The target is the HNH endonuclease DNA.52A, or possibly one domain of it, from an unclassified Caudoviricetes bacteriophage.

Target sequence: MDYKSKRWLCLRDAILRRDGYRCREASRYGRNEMATTVHHVYPVDDFPGWQWCRWNLIAVSQQAHNSFHDRTTGKLTERGLAWQRRVIPPLDSPPPF

Starting nanobody, numbered sequentially along the chain: EVQLQASGGGLVQAGGSLRLSCAASRSISDFVAMGWYRQAPGKQRELVASITSVGVTYYPDSVKGRFAISRDNAENTVYLQMNSLKPEDTAVYYCNTKLRGRQQFWGQGTQVTVSS

Modelled complex:
């Protein structure tokens, strides 16, 4: 995905507005943090067919976003995987494989 | 490189059950997802079950409620429990895995034949 494309920037801005510019991870803990980025719950490299799906996107702070990925391996952490347990793909969205 | 070995196919009467196994040569805890596909003669291969690393499953309507996918990380094995089998379930069944970076690997097929 080209994260500098107009298509992505428009979608990113739409997700930030949808989520009220609040970090959804922090909100789970009762904290009100500003969202500054958008996270793919099901990552693009693993699920490329879901890269544009709004249901796959959450607004988060940079700190939350960094907490979803292991710095060394790039894999999702338990915090990142927990979002996959909460966000179930719609029945009309078969896995993109 | 991942090697997948599918087994458990055979001949069964309509209404019967079979359990397919897919043993992996590496730990399945590293897989993004695993799935079962089937292909009948003259038809395209179709997905019949998938399971993600966090246990989220998917089934098409044709098998929903009859088939169940499960995984056993300790045995590096994924299973497909097939119940209430119908003649239209007759096909070669393949297991598949997805790794990070869009890599995927396929097992050899196992024949399932459902007689009326």
């Amino acid at each position: 995905m080209d994260y500098k494309s107009k298509r992505w920037l428009c979608l990113r801005d739409a997700i930030l507005r949808r989520d009220g510019y609040r970090c959804r991870e922090a909100s789970r803990y009762g904290r009100n943090e500003m969202a500054t980025t958008v996270h793919h719950v099901y990552p693009v490299d693993d699920f490329p067919g879901w890269q544009w799906c709004r249901w796959n996107l959450i607004a988060v702070s940079q700190q939350a976003h960094n907490s979803f990925h292991d710095r060394t391996t790039g894999k999702l952490t338990e915090r990142g995987l927990a979002w996959q347990r909460r966000v179930i793909p719609p029945l009309d969205s078969p896995p993109p494989f | 490189e991942v090697q997948l070995q599918a087994s458990g196919g055979g001949l069964v009467q309509a209404g019967g059950s079979l359990r397919l196994s897919c043993a992996a040569s590496r730990s399945i805890s590293d897989f993004v997802a695993m799935g079962w596909y089937r292909q009948a003669p003259g038809k395209q291969r179709e997905l019949v079950a998938s399971i993600t690393s966090v246990g989220v499953t998917y089934y098409p309507d044709s098998v929903k409620g009859r088939f169940a996918i499960s995984r056993d990380n300790a045995e590096n094995t994924v299973y497909l429990q097939m119940n209430s089998l119908k003649p239209e379930d007759t096909a070669v069944y393949y297991c598949n895995t997805k790794l990070r970076g869009r890599q995927q690997f396929w097992g050899q097929g196992t024949q399932v034949t459902v007689s009326s």

Every structure here is predicted, and every verdict on binding is computed from those structures rather than measured.

## Design 1: R100S and R102Y

In the binder's CDR3, R100 hydrogen-bonds to the backbone of target T73 and G74 and lies against K75, while R102 rests on target P48. Is the R100S, R102Y variant predicted to bind worse than the starting baseline?

Result: Yes, far worse. No reliable bound arrangement emerges. Serine may be too short to replace arginine's hydrogen bonds, but either mutation could be responsible.

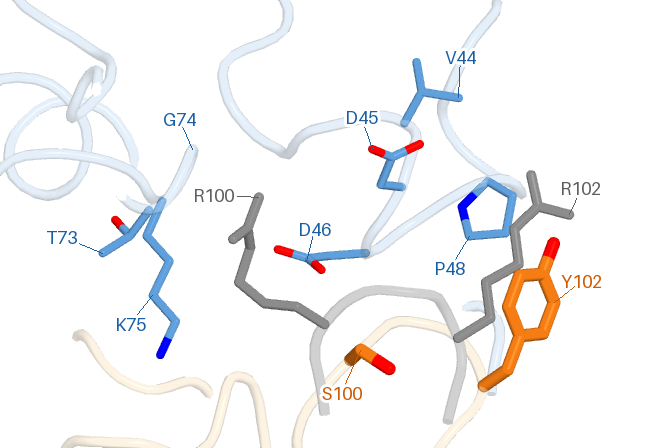
R100S and R102Y near target P48, T73, G74 and K75, with old side chains in gray, new ones in orange and target residues in blue. In every panel, a dashed line is a polar contact in that particular model; the description keeps to bonds found in a majority of the models.

## Design 2: D30T and Y58M

Binder D30, in CDR1, forms a salt bridge with target K75, and Y58, in CDR2, sits against target P94 and P95. Do D30T and Y58M compromise predicted binding?

Result: No, they improve it and become the baseline. T30 has no lasting contact, so the salt bridge appears dispensable. M58 settles against target W50 and P89, binder V56 gains P89, and binder L47 loses target P95. Flexible, nonpolar methionine plausibly suits these rings, though its effect is not isolated.

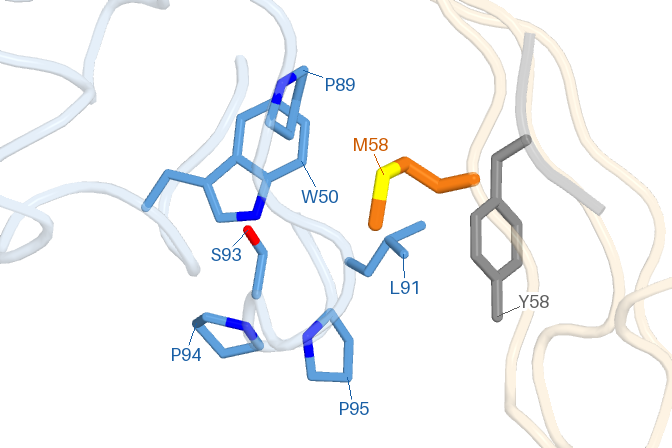
Y58M among target W50, P89, P94 and P95.

## Design 3: V32G and R100G

Consider V32G and R100G. Binder V32, in CDR1, touches target D46 and F47, and R100 holds the T73–K75 loop. Does the pair raise, lower or preserve predicted binding?

Result: It lowers it sharply. G32 only grazes its old partners, and G100 trades the loop for a backbone hydrogen bond to target D46. Binder A33, Y37 and L47 gain contacts, apparently too little to make up for two missing side chains.

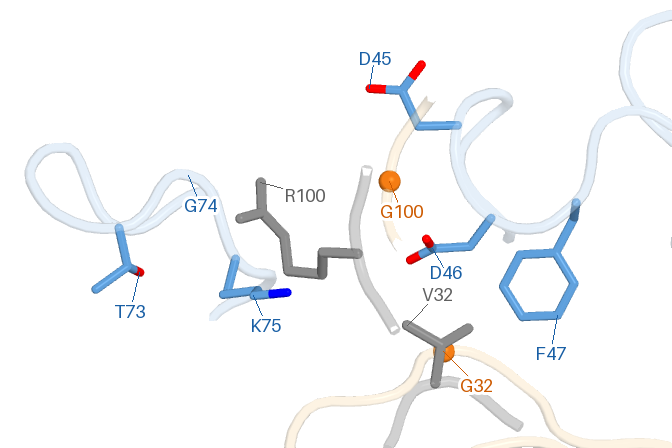
V32G and R100G near target D46, F47 and T73–K75.

## Design 4: V56A and K98H

Binder V56, in CDR2, meets target P89, and K98, in CDR3, lies against target F97. Is the V56A, K98H variant predicted to bind worse than the baseline?

Result: Yes, much worse. Both new residues keep those partners, while binder M58 gains target S93 and binder V54 loses target L81. These modest shifts do not readily explain so large a drop.

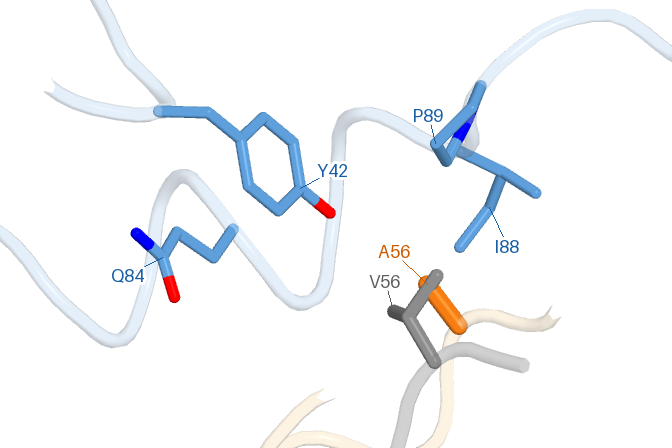
V56A beside target I88 and P89.

## Design 5: S50T and G101R

Binder S50, in CDR2, only brushes target P96 and F97, and G101, in CDR3, is just within reach of target D46. Do S50T and G101R compromise predicted binding?

Result: No, they improve it, and both carry forward. T50 now sits against F97, whereas R101 still only skims D46. Threonine's extra methyl group against the aromatic ring is a plausible reason, although arginine's charge near an acidic residue could also help.

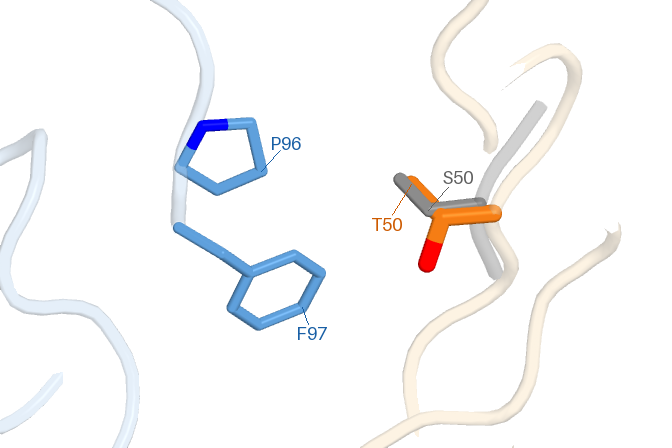
S50T beside target P96 and F97.

## Design 6: S53G and K98L

Consider S53G and K98L. Binder S53, in CDR2, lightly touches L81 and Q84 on a target helix, and K98 contacts target F97. Does predicted binding rise, fall or hold?

Result: It falls steeply, and the binder cannot be placed with confidence. Glycine may loosen CDR2. Alternatively, lysine's long, charged side chain may suit F97, the last residue of the target chain, better than either leucine or histidine.

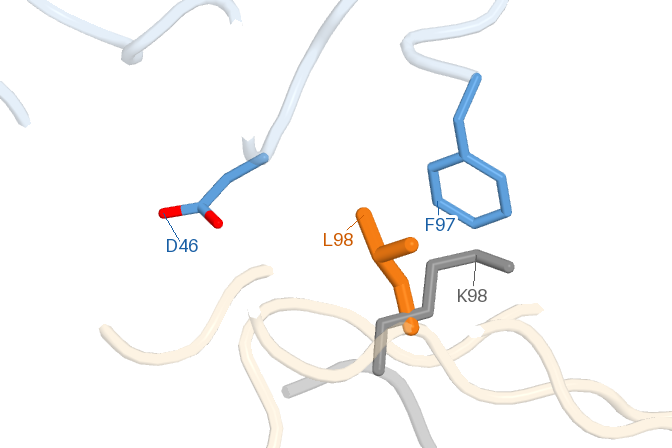
K98L near target D46 and F97.

## Design 7: R100F and R102G

Binder R100 hydrogen-bonds to the backbone of target G74 and leans on K75, while R102 touches target P48. Is the R100F, R102G variant predicted to bind worse than the baseline?

Result: No, it is about equivalent, and the baseline stays. F100 lies against G74 and K75, G102 grazes target D45 and D46, and binder R101 gains a backbone hydrogen bond to D46. The ring's broad surface and the new bond may offset what is lost, so neither arginine appears indispensable.

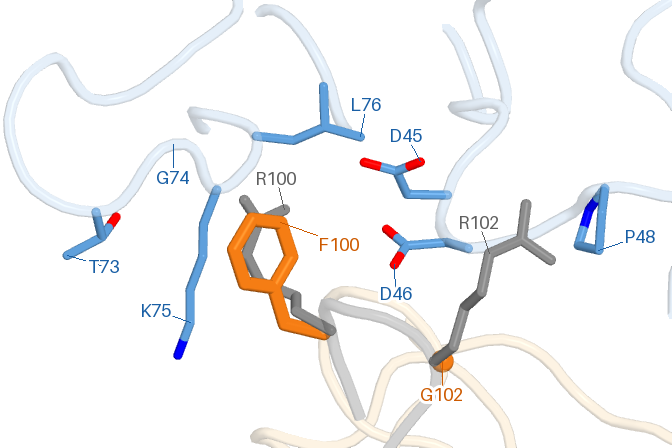
R100F and R102G near target D45, D46, P48, G74 and K75.

## Design 8: V54F and R102K

Binder V54, in CDR2, nestles against the target helix at L81, Q84 and R85, and R102 meets target P48. Do V54F and R102K compromise predicted binding?

Result: Yes, severely, leaving no dependable model of the complex. Phenylalanine may be too bulky against the helix. Lysine keeps the positive charge at 102, but that does not rule it out as a cause.

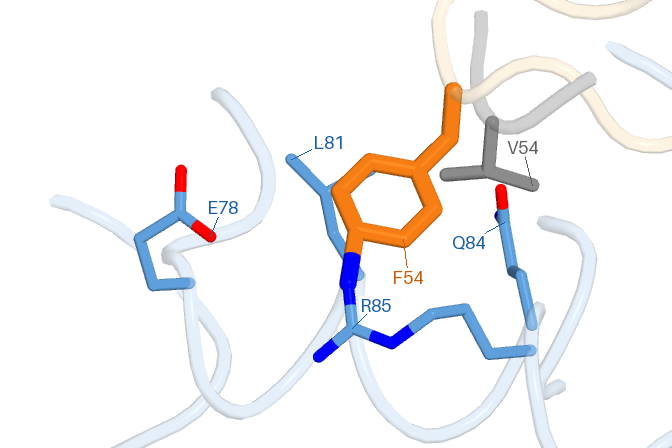
V54F beside target L81, Q84 and R85.

## Design 9: T50H and R100L

Consider T50H and R100L. Binder T50 touches target F97, and R100 engages target G74 and K75. Does the pair raise, lower or preserve predicted binding?

Result: It lowers it greatly, and the binder's position becomes uncertain. Histidine may crowd F97, while leucine offers neither arginine's hydrogen bonding nor phenylalanine's flat face.

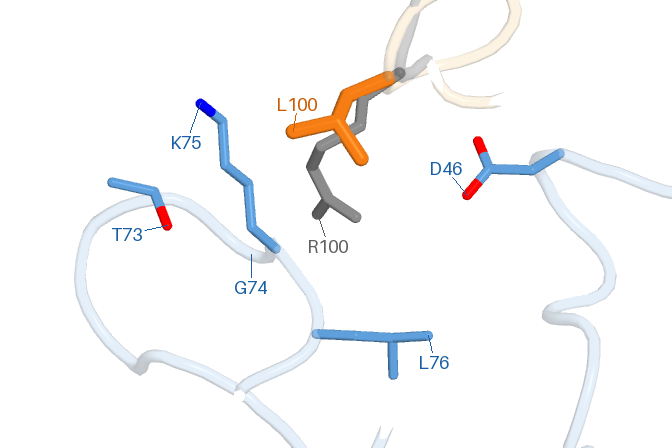
R100L near target T73, G74 and K75.

## Design 10: L99V and R101Y

In the binder's CDR3, L99 has no stable target contact, and R101 sits at the fringe of target D46. Is the L99V, R101Y variant predicted to bind worse than the baseline?

Result: Yes, it is worse. V99 remains out of contact, and Y101 gains target D45, so an added contact is no guarantee of improvement. Losing a positive charge beside two aspartates may hurt, or valine may alter the loop's shape.

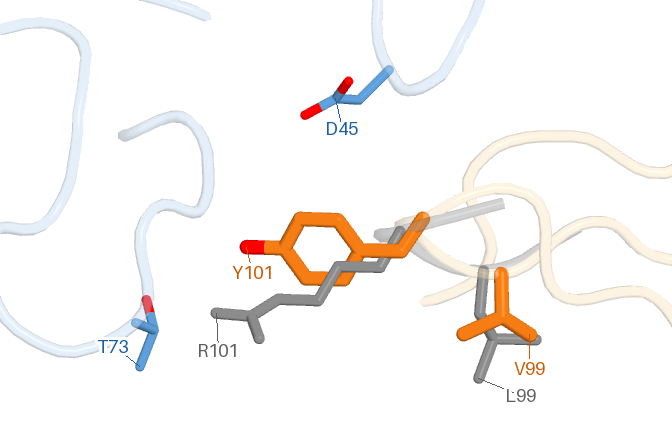
L99V and R101Y with target D45 and T73.

## Design 11: T52G and R102S

Binder T52, in CDR2, rests against target F47, and R102 against target P48. Do T52G and R102S compromise predicted binding?

Result: Yes, heavily, and no trustworthy complex is found. Design 7 tolerates losing the side chain at 102, which casts some suspicion on uncovering F47, though the partner mutation differs there.

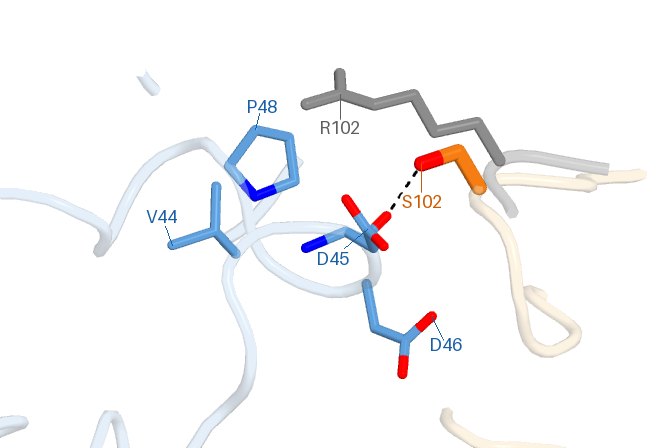
R102S near target D45, D46 and P48.

## Design 12: T50N and R102Q

Consider T50N and R102Q, where the binder's old side chains meet target F97 and P48, respectively. Does predicted binding rise, fall or hold?

Result: It falls a long way. Q102 keeps P48, but N50 makes only glancing contact with F97, and binder A33 loses that ring too. A polar amide probably covers F97 poorly, and the lost charge at 102 may contribute.

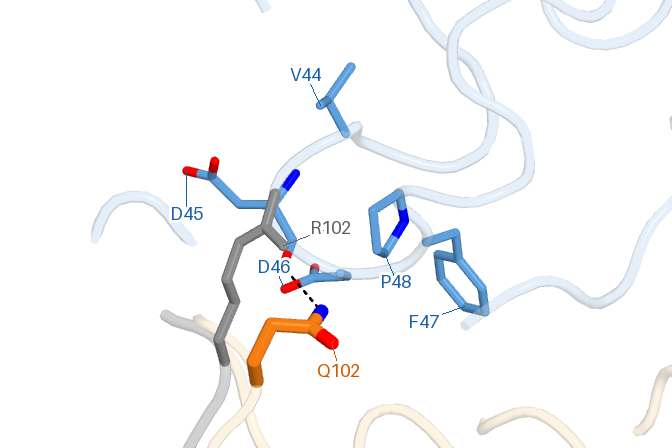
R102Q near target D46, F47 and P48.

## Design 13: V56Y and R101V

Binder V56 lies on target P89, and R101 is in marginal contact with target D46. Is the V56Y, R101V variant predicted to bind worse than the baseline?

Result: Yes, far worse, with no convincing placement on the target. Tyrosine may not fit beside P89, and valine removes the positive charge near D46.

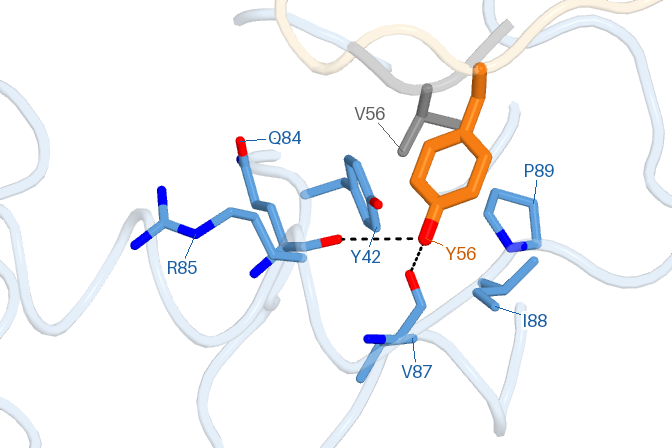
V56Y among target Y42, Q84, I88 and P89.

## Design 14: T50S and V54T

Binder T50 contacts target F97, and V54 contacts target L81, Q84 and R85. Do T50S and V54T compromise predicted binding?

Result: Yes, they compromise it. S50 slips to the edge of F97, while T54 keeps valine's partners. One mutation removes a methyl group and the other swaps one for a hydroxyl, so lost nonpolar contact at either site is a likely reason.

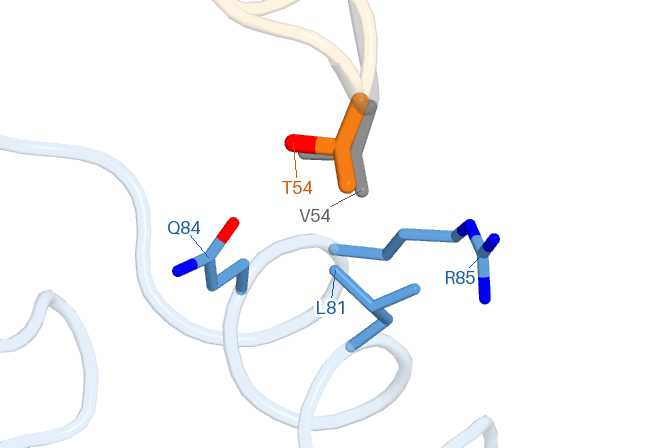
V54T against target L81, Q84 and R85.

## Design 15: T50V and M58W

Consider T50V and M58W. Binder T50 sits against target F97, and M58 against target W50 and P89. Does the pair raise, lower or preserve predicted binding?

Result: It raises it greatly, giving a new baseline. V50 covers target P96 as well as F97, and framework L47 of the binder also reaches F97. W58 spans target W50, P94, P95 and P96 and hydrogen-bonds to the backbone of S93 and P94.

Proline rings stack well on aromatic faces, which probably favors tryptophan, and valine keeps threonine's shape while replacing its hydroxyl with a methyl. The credit cannot be divided between them.

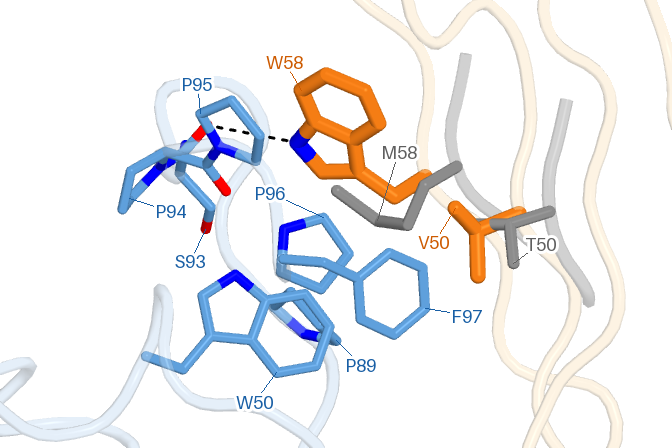
T50V and M58W with target W50 and S93–F97.

## Design 16: V32P and A33S

In the binder's CDR1, V32 touches target D46 and F47, and A33 touches target F97. Is the V32P, A33S variant predicted to bind worse than the baseline?

Result: No, it is about equivalent, and the baseline stays. P32 keeps D46, S33 moves from F97 to F47, and binder R100 loses its hydrogen bond to target G74. Continued cover of D46 and F47 may explain the tolerance.

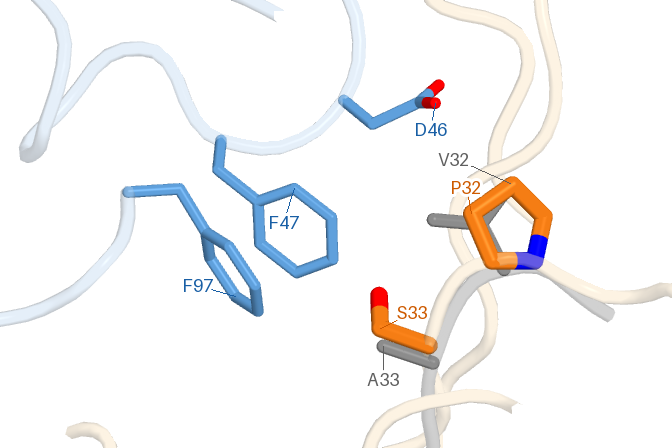
V32P and A33S near target D46, F47 and F97.

## What the target wants

Design 15 is the best overall, with a confidently modelled interface and far better predicted binding than the start. It carries D30T, S50V, Y58W and G101R.

Final sequence: EVQLQASGGGLVQAGGSLRLSCAASRSISTFVAMGWYRQAPGKQRELVAVITSVGVTWYPDSVKGRFAISRDNAENTVYLQMNSLKPEDTAVYYCNTKLRRRQQFWGQGTQVTVSS

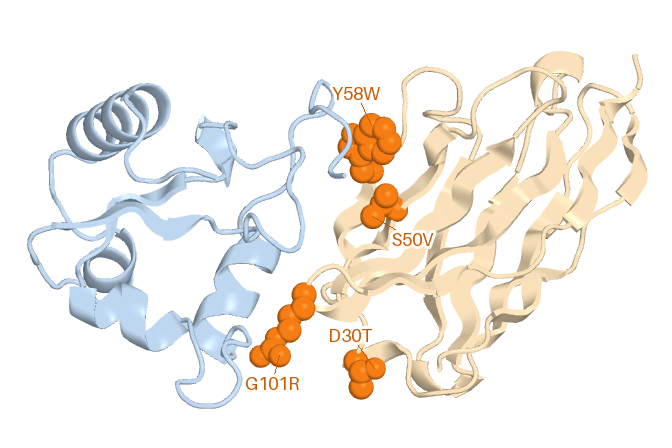
The whole final complex, with the target in pale blue, the binder in pale orange and side chains that differ from the start as orange spheres.

Because mutations come in pairs, each preference is an inference. The predictions chiefly favor nonpolar cover for the target's proline-rich tail: tryptophan at binder 58 along P94–P96, and small, branched valine at binder 50 against P96 and F97. Binder A33, L47 and K98 also surround F97, and framework K64 hydrogen-bonds to the backbone of target L91.

They also favor keeping valine at binder 54 against the helix and at 56 against P89, with side chains at 32 and 52 to cover target F47. Binder 100 suits arginine against the T73–K75 loop, though phenylalanine is tolerated alongside G102. Arginine at 101 may complement target D45 and D46, while the salt bridge from binder 30 appears unnecessary.

The predictions argue against histidine, asparagine or serine at binder 50, aromatic bulk at 54 or 56, glycine at 32, 52 or 53, serine, glycine or leucine at 100, and histidine or leucine in place of K98.